Engineer: The target is a PH domain-containing protein from Leeuwenhoekiella: MSTTQDYFFTIQLFNKDIEELNLWMTHLENLTTEINQLAVIEKQLLKNIDINYNLLAFRRKNTLFMASIFRQEQRLLKEKEYGHETYNLKWNREHDLHRSLFTQHLKAFRALQSTVYKKLSLLERR

The starting antibody Fv, numbered sequentially along each chain, is: VH: QVQLVQSGAEVKKPGSSVKVSCKASGGTDITYTISWVRQAPGQGLEYLGWIVSLLDFEKYNEKFKGRVTITADKSTSTAYMELSSLRSEDTAVYYCARSPGFSYHGRFDLDYWGQGTMVTVSS VL: DVVMTQSPLSLPVTLGQPASISCRSSQSLLDSSGNTLLYWFQQRPGQSPRRLIYKVSNRSSGVPDRFSGSGSGTDFTLKISRVEAEDVGVYYCMQATHSPPTFGQGTKLEIK

Backbone model:
């Protein structure tokens, strides 16, 4: 069914998806650090229960998304090594979904971050 | 200064199990990976598996599948490796090692190592 | 599993002279992003392994610049420009491009 070119093309597309997932994971690792820093700033300077709640909720969402990205990477690695499928619409649509969710997740973080910085800019210093 | 402190040496009989601990201290990054590597006396290094405590995800070298269990306790920053159905060939120094992240590019960096735990399997 | 083959396995060297250790992989270690996850570790007598080089050629913090790594694809080299007494030990290469990570057999460096 598949030619040698189809096989190599399939491997290249799996590799491309895996590399993108890894780049996203690096971003999410950085977000974990940034969220924790914002939480310390909130606790020490803002003391705002709503912001605290939103930061902790976002940290949880970030960790769950990291888990989702990691599981998808493992599925792709397994298929590349042991599978016989060509790269098809199923794999492409799953990856596009993750890309959309990642983009939305980053936008949500930036909105939360902006809220914290706005509150800090209005803070009366001691 | 990241430090990895492992539990003490153990002597075990064939067929039993051993559980080695690895406590991470120092540093502020919580996104690290803990790997387990062993070294039989006078031999080279052999990779066993790894865990990301933050995500509660672990993966094993297929050679040890079914005998090795890797776990972590986030509250104490401690990882554990348990090896079951011990044989004399499992006599080795067991090391934990840390990587600063869990993305593909960094999850196997192994930039800090524990002191090692000698496990001796004899009757 | 990717097989990592080191050469030589025993390396007696005169103090002050250069040393070179070869590491060959059974598969290319270059991934689709252009990264090569090849590492070098030093194990001094009685000690835990210590990372010397990461990602082919990057020295770890605190590693003297007499140590250098190079190579690509399947062939990699660790060089010590001038061997010192403290360099005695066993050197291991490791690949992490392919799962699981695998080590070479080790090269024992000794002073003549």

Analyst: All structures and outcomes here come from computed predictions of the interface, not from measurements.

Engineer: What happens with heavy-chain leucine 55 to tyrosine and lysine 59 to asparagine?

Analyst: The mutant comes out far behind in the prediction, so the start remains the reference. There, Leu55 rests against target Met66 and Lys59 hydrogen-bonds to target Gln74. The shorter asparagine might not reach that partner, but the mutant cannot be placed reliably, so the cause is uncertain.

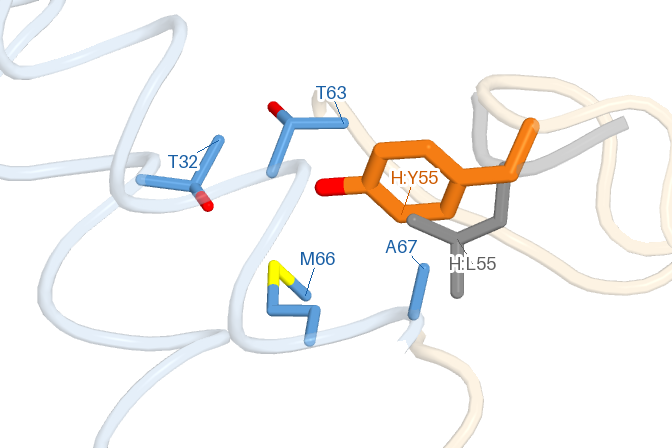
Heavy-chain leucine 55 to tyrosine, overlaid on the reference pose, with the old side chain gray, the new one orange, and target Thr32, Thr63, Met66 and Ala67 blue. Dashes in these pictures mark polar contacts in a single prediction; some don't hold up in repeat predictions, and the text doesn't count them.

Engineer: And heavy-chain glutamate 58 to aspartate with tyrosine 104 to arginine?

Analyst: It comes out about level, and the reference stays. Neither acid at 58 makes a steady contact. Position 104 bonds to target Asn22 through its backbone, which arginine preserves while also touching target Glu73. Heavy-chain His105 gains a hydrogen bond to Asn22, but heavy-chain Thr31 leaves target Thr32 and light-chain Ser33 loses its bond to target Glu19. These changes may cancel.

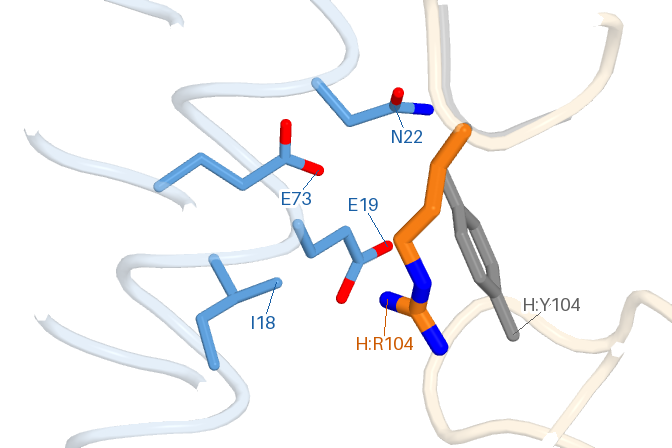
Heavy-chain tyrosine 104 to arginine, near target Asn22 and Glu73.

Engineer: What about heavy-chain arginine 107 to lysine and light-chain serine 32 to glycine?

Analyst: That pair falls behind in the prediction and is dropped. In the reference, Arg107 forms a salt bridge with target Glu73, and Ser32 touches target Asn15. Lysine keeps the charge with less reach, and glycine removes a side chain, but there is no dependable pose to show which matters.

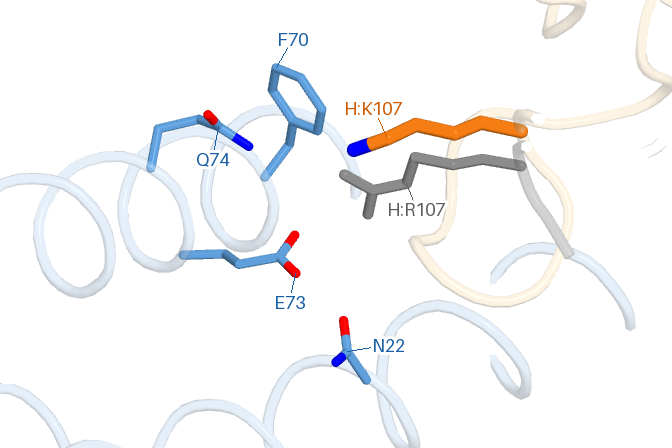
Heavy-chain arginine 107 to lysine, near target Phe70, Glu73 and Gln74.

Engineer: How do heavy-chain leucine 55 to phenylalanine and phenylalanine 102 to leucine fare?

Analyst: They come out ahead, giving a new reference. Phe55 extends the contact from target Met66 to Ala67 and Phe70, a hydrophobic patch on a helix. Leu102 gives up Met66 but keeps target Met25 and the backbone hydrogen bond to target Glu29. Heavy-chain Thr31 and Ser103 lose contacts. The broader packing at 55 may compensate, though neither replacement is tested alone.

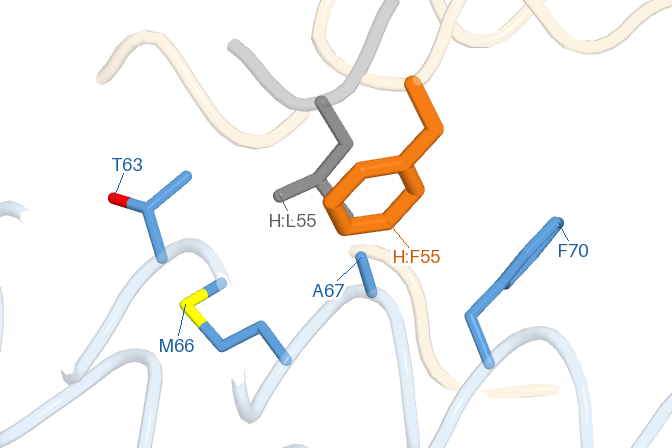
Heavy-chain leucine 55 to phenylalanine, beside target Met66, Ala67 and Phe70.

Engineer: What follows from heavy-chain phenylalanine 55 to leucine with light-chain serine 33 to methionine?

Analyst: The prediction puts this mutant ahead, and both replacements carry forward. Leu55 now covers the same target residues as the ring, so that patch seems not to need an aromatic. Met33 trades a hydrogen bond to target Glu19 for packing against target Asn15 and Ile18, while light-chain Ser32 gains hydrogen bonds to target Asn15 and Lys80. The gain plausibly arises on the light-chain side, but that is an inference.

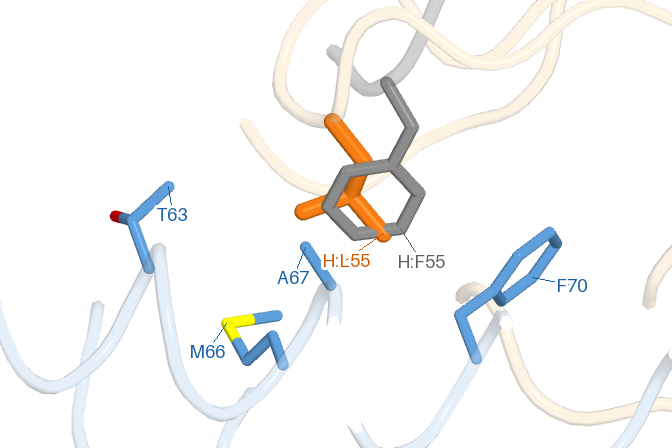
Heavy-chain phenylalanine 55 to leucine, beside target Met66, Ala67 and Phe70.

Engineer: And heavy-chain leucine 55 to phenylalanine and arginine 107 to isoleucine, plus light-chain methionine 33 to serine?

Analyst: This one comes out behind, so the reference holds. Position 55 keeps its partners. Ile107 still touches target Phe70 but has no charge to pair with target Glu73. Ser33 hydrogen-bonds to target Asn15 and loses target Ile18. Since the mutant also undoes the previous step, the lost salt bridge cannot be singled out.

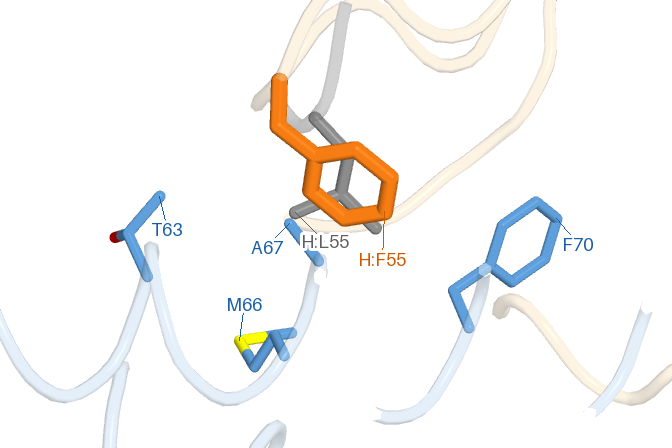
Heavy-chain leucine 55 to phenylalanine, with target Thr63, Met66, Ala67 and Phe70.

Engineer: What about heavy-chain leucine 102 to phenylalanine, tyrosine 104 to alanine and arginine 107 to glutamine?

Analyst: It lands far behind in the prediction and is set aside. The antibody shifts, and Phe102 spreads over the hydrophobic patch but loses its backbone bond to target Glu29, which heavy-chain Ser103 now engages. Ala104 only grazes target Asn22, and neutral Gln107 loses the salt bridge. Heavy-chain Ile30, Thr31 and Leu54 also lose contacts. The added packing apparently cannot offset all this.

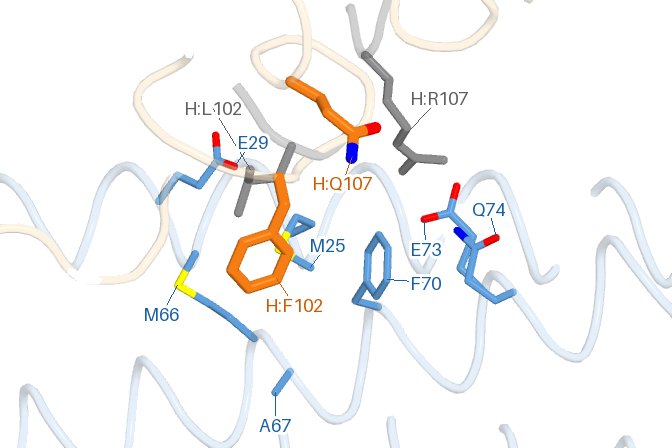
Heavy-chain leucine 102 to phenylalanine and arginine 107 to glutamine, with target Met25, Glu29, Phe70 and Glu73.

Engineer: How about heavy-chain phenylalanine 57 to glutamine, serine 103 to aspartate and arginine 107 to alanine?

Analyst: The mutant comes out far behind, and nothing is kept. No trustworthy pose emerges, so I can only reason from the reference. Gln57 removes a ring lying against target Phe70 and Gln74, and Ala107 cannot pair with target Glu73. Aspartate at 103, where serine touches target Asn22, may also be repelled by nearby target Glu29.

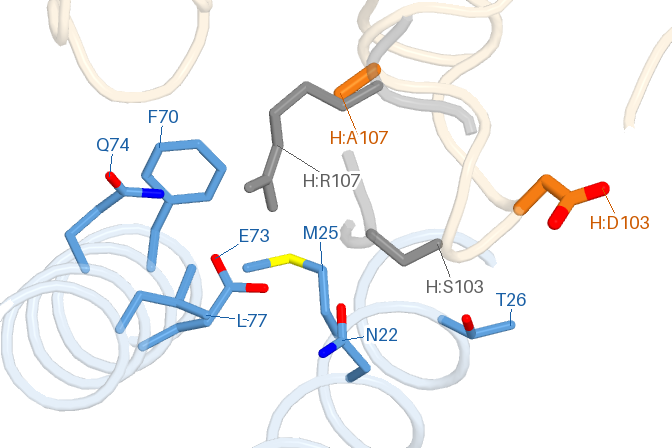
Heavy-chain arginine 107 to alanine and serine 103 to aspartate, overlaid on the reference pose near target Asn22, Met25, Phe70 and Glu73.

Engineer: And heavy-chain leucine 102 to phenylalanine, tyrosine 104 to arginine and glycine 106 to serine?

Analyst: Together they come out ahead in the prediction and become the reference. In a shifted pose, Phe102 reaches target Met25, Met66 and Phe70 while keeping its backbone bond to target Glu29. Ser106 hydrogen-bonds to Glu29, where glycine had no stable contact, and heavy-chain Ser103 joins in. Arg104 touches target Asn22 without the earlier backbone bond. Heavy-chain Asp29 gains a bond to target Asn36, while heavy-chain Ile30, Thr31 and Leu55 lose some packing. Small hydroxyl groups suit a carboxylate, so the network around Glu29 is a plausible contributor.

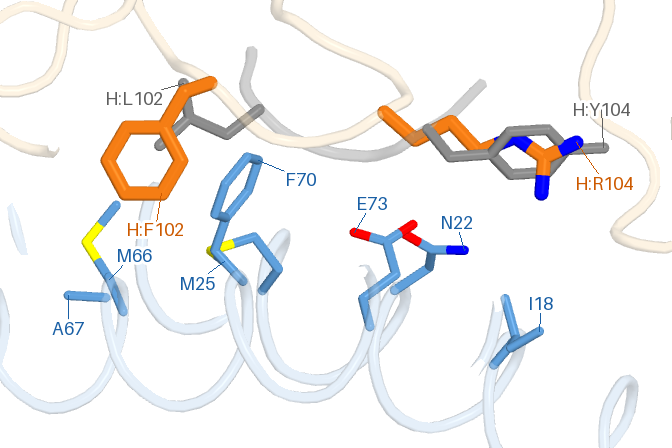
Heavy-chain leucine 102 to phenylalanine and tyrosine 104 to arginine, with target Asn22, Met25, Met66 and Phe70.

Engineer: What of heavy-chain phenylalanine 102 to leucine and histidine 105 to tyrosine, with light-chain methionine 33 to serine?

Analyst: The prediction is roughly a tie, leaving the reference unchanged. Leu102 loses target Phe70, while Tyr105 sits more fully against target Asn22. Ser33 exchanges contact with target Leu23 for a hydrogen bond to target Glu19. Other contacts come and go, and the trades seem to balance.

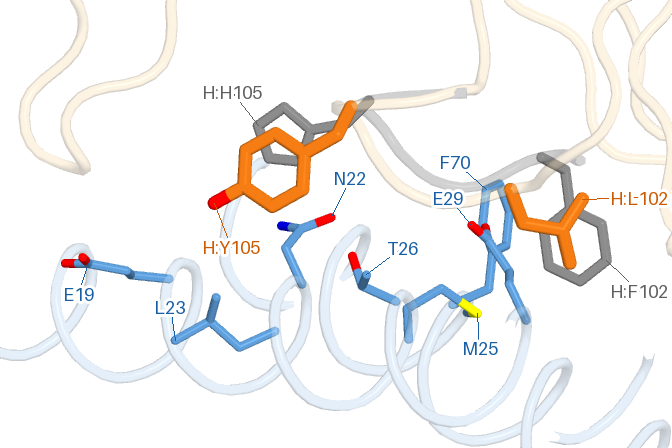
Heavy-chain phenylalanine 102 to leucine and histidine 105 to tyrosine, with target Asn22, Met25, Glu29 and Phe70.

Engineer: How do heavy-chain serine 53 to proline and phenylalanine 102 to methionine do with light-chain methionine 33 to leucine?

Analyst: This mutant comes out ahead and takes over as the reference. Flexible, nonpolar Met102 keeps all the ring's partners, and Leu33 lies against target Glu19 and Leu23 as methionine did. Pro53 has no steady contact but may stiffen its loop. Nearby, heavy-chain Val52 gains target Phe70 and heavy-chain Lys59 bonds to target Gln74, while the bond to target Asn36 disappears. The replaced residues' own contacts do not explain the gain.

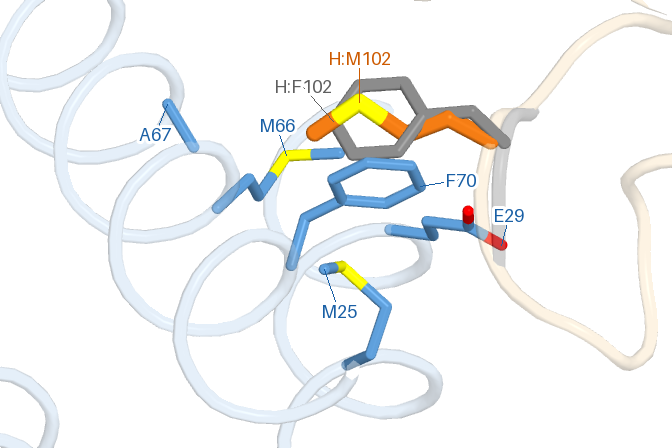
Heavy-chain phenylalanine 102 to methionine, among target Met25, Glu29, Met66 and Phe70.

Engineer: And heavy-chain methionine 102 to leucine with serine 103 to arginine?

Analyst: The prediction places it far behind, so the reference stands. Arg103 forms a salt bridge with target Glu29, but serine's hydrogen bonds there vanish, as does the one from heavy-chain Ser106. Leu102 loses target Met66, the pose moves, and bonds to target Gln74 and Glu19 break. A bulky arginine may disrupt more than its charge repays.

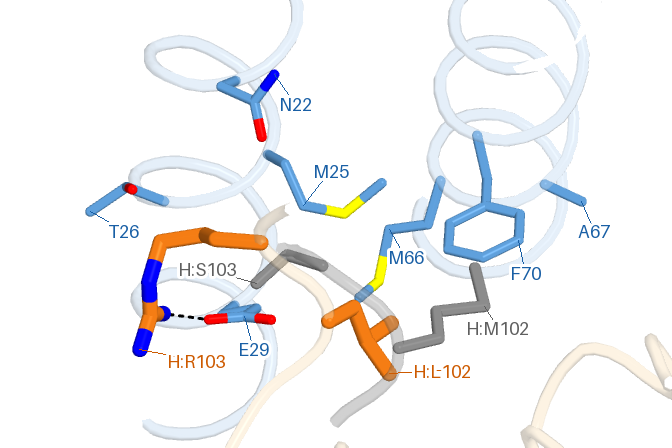
Heavy-chain methionine 102 to leucine and serine 103 to arginine, with target Met25, Thr26, Glu29 and Met66.

Engineer: What happens with heavy-chain threonine 31 to tryptophan, histidine 105 to isoleucine and arginine 107 to tyrosine?

Analyst: It comes out far behind and is not kept. Trp31 touches target Met66, just as threonine does. Nonpolar Ile105 loses histidine's hydrogen bond to target Thr26. Tyr107 meets target Phe70 and bonds to target Gln74, both of which arginine only brushes, but heavy-chain Lys59 loses Gln74. Heavy-chain Ser103 and Ser106 also lose bonds to target Glu29. These polar losses probably outweigh the gains.

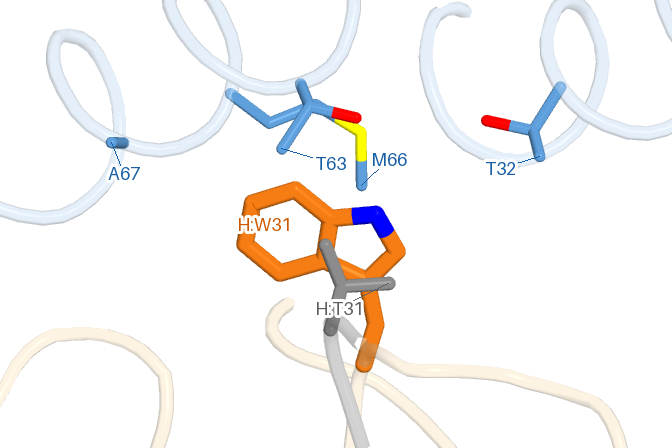
Heavy-chain threonine 31 to tryptophan, near target Thr32, Thr63 and Met66.

Engineer: And heavy-chain phenylalanine 57 to proline and histidine 105 to arginine, plus light-chain serine 32 to isoleucine?

Analyst: That combination falls far behind in the prediction, and the reference stays. Pro57 keeps target Phe70 but loses target Gln74, as does heavy-chain Lys59. Arg105 and Ile32 still touch target Thr26 and Glu19, respectively, but without hydrogen bonds, and light-chain Leu33 leaves target Leu23. Heavy-chain Arg107 regains its salt bridge, apparently too little to compensate.

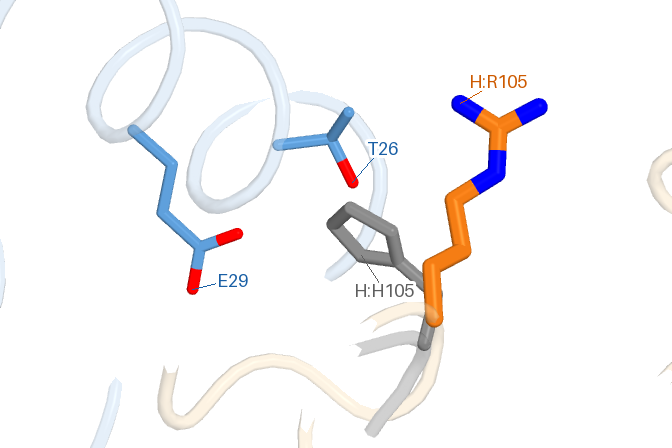
Heavy-chain histidine 105 to arginine, beside target Thr26 and Glu29.

Engineer: Which design ranks highest overall?

Analyst: The one carrying heavy-chain Pro53, Met102, Arg104 and Ser106 with light-chain Leu33. It comes out far ahead of the start, with a confidently predicted interface: VH: QVQLVQSGAEVKKPGSSVKVSCKASGGTDITYTISWVRQAPGQGLEYLGWIVPLLDFEKYNEKFKGRVTITADKSTSTAYMELSSLRSEDTAVYYCARSPGMSRHSRFDLDYWGQGTMVTVSS VL: DVVMTQSPLSLPVTLGQPASISCRSSQSLLDSLGNTLLYWFQQRPGQSPRRLIYKVSNRSSGVPDRFSGSGSGTDFTLKISRVEAEDVGVYYCMQATHSPPTFGQGTKLEIK

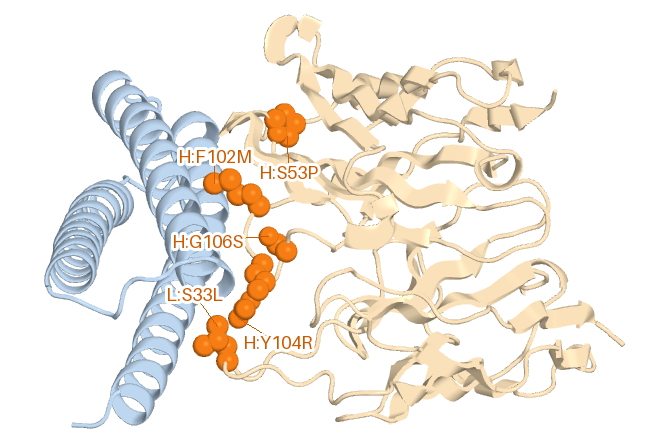
The whole final complex, with the target pale blue, the binder pale orange and side chains that differ from the start as orange spheres.

Engineer: What does this target want from a binder?

Analyst: The replacements come in groups, so preferences at single positions are inferences. The predictions favor hydrophobic cover for target Met25, Met66, Ala67 and Phe70, supplied by heavy-chain Trp50, Val52, Leu55, Phe57 and Met102. Phenylalanine at 55, and phenylalanine or leucine at 102, also appear in mutants that come out ahead.

Around that core they favor hydrogen bonds. On the heavy-chain side, the backbone at 102 and small serines at 103 and 106 engage target Glu29, His105 meets target Thr26, and Lys59 meets target Gln74. On the light-chain side, Ser32 bonds to target Glu19, and leucine or methionine at 33 covers target Leu23.

They disfavor combinations that put a charged residue at heavy-chain 103, remove the ring at heavy-chain 57, or trade those hydrogen bonds for bulk. Every mutant replacing heavy-chain Arg107 also comes out behind, so arginine is the safer choice there, even though the top design lacks its salt bridge.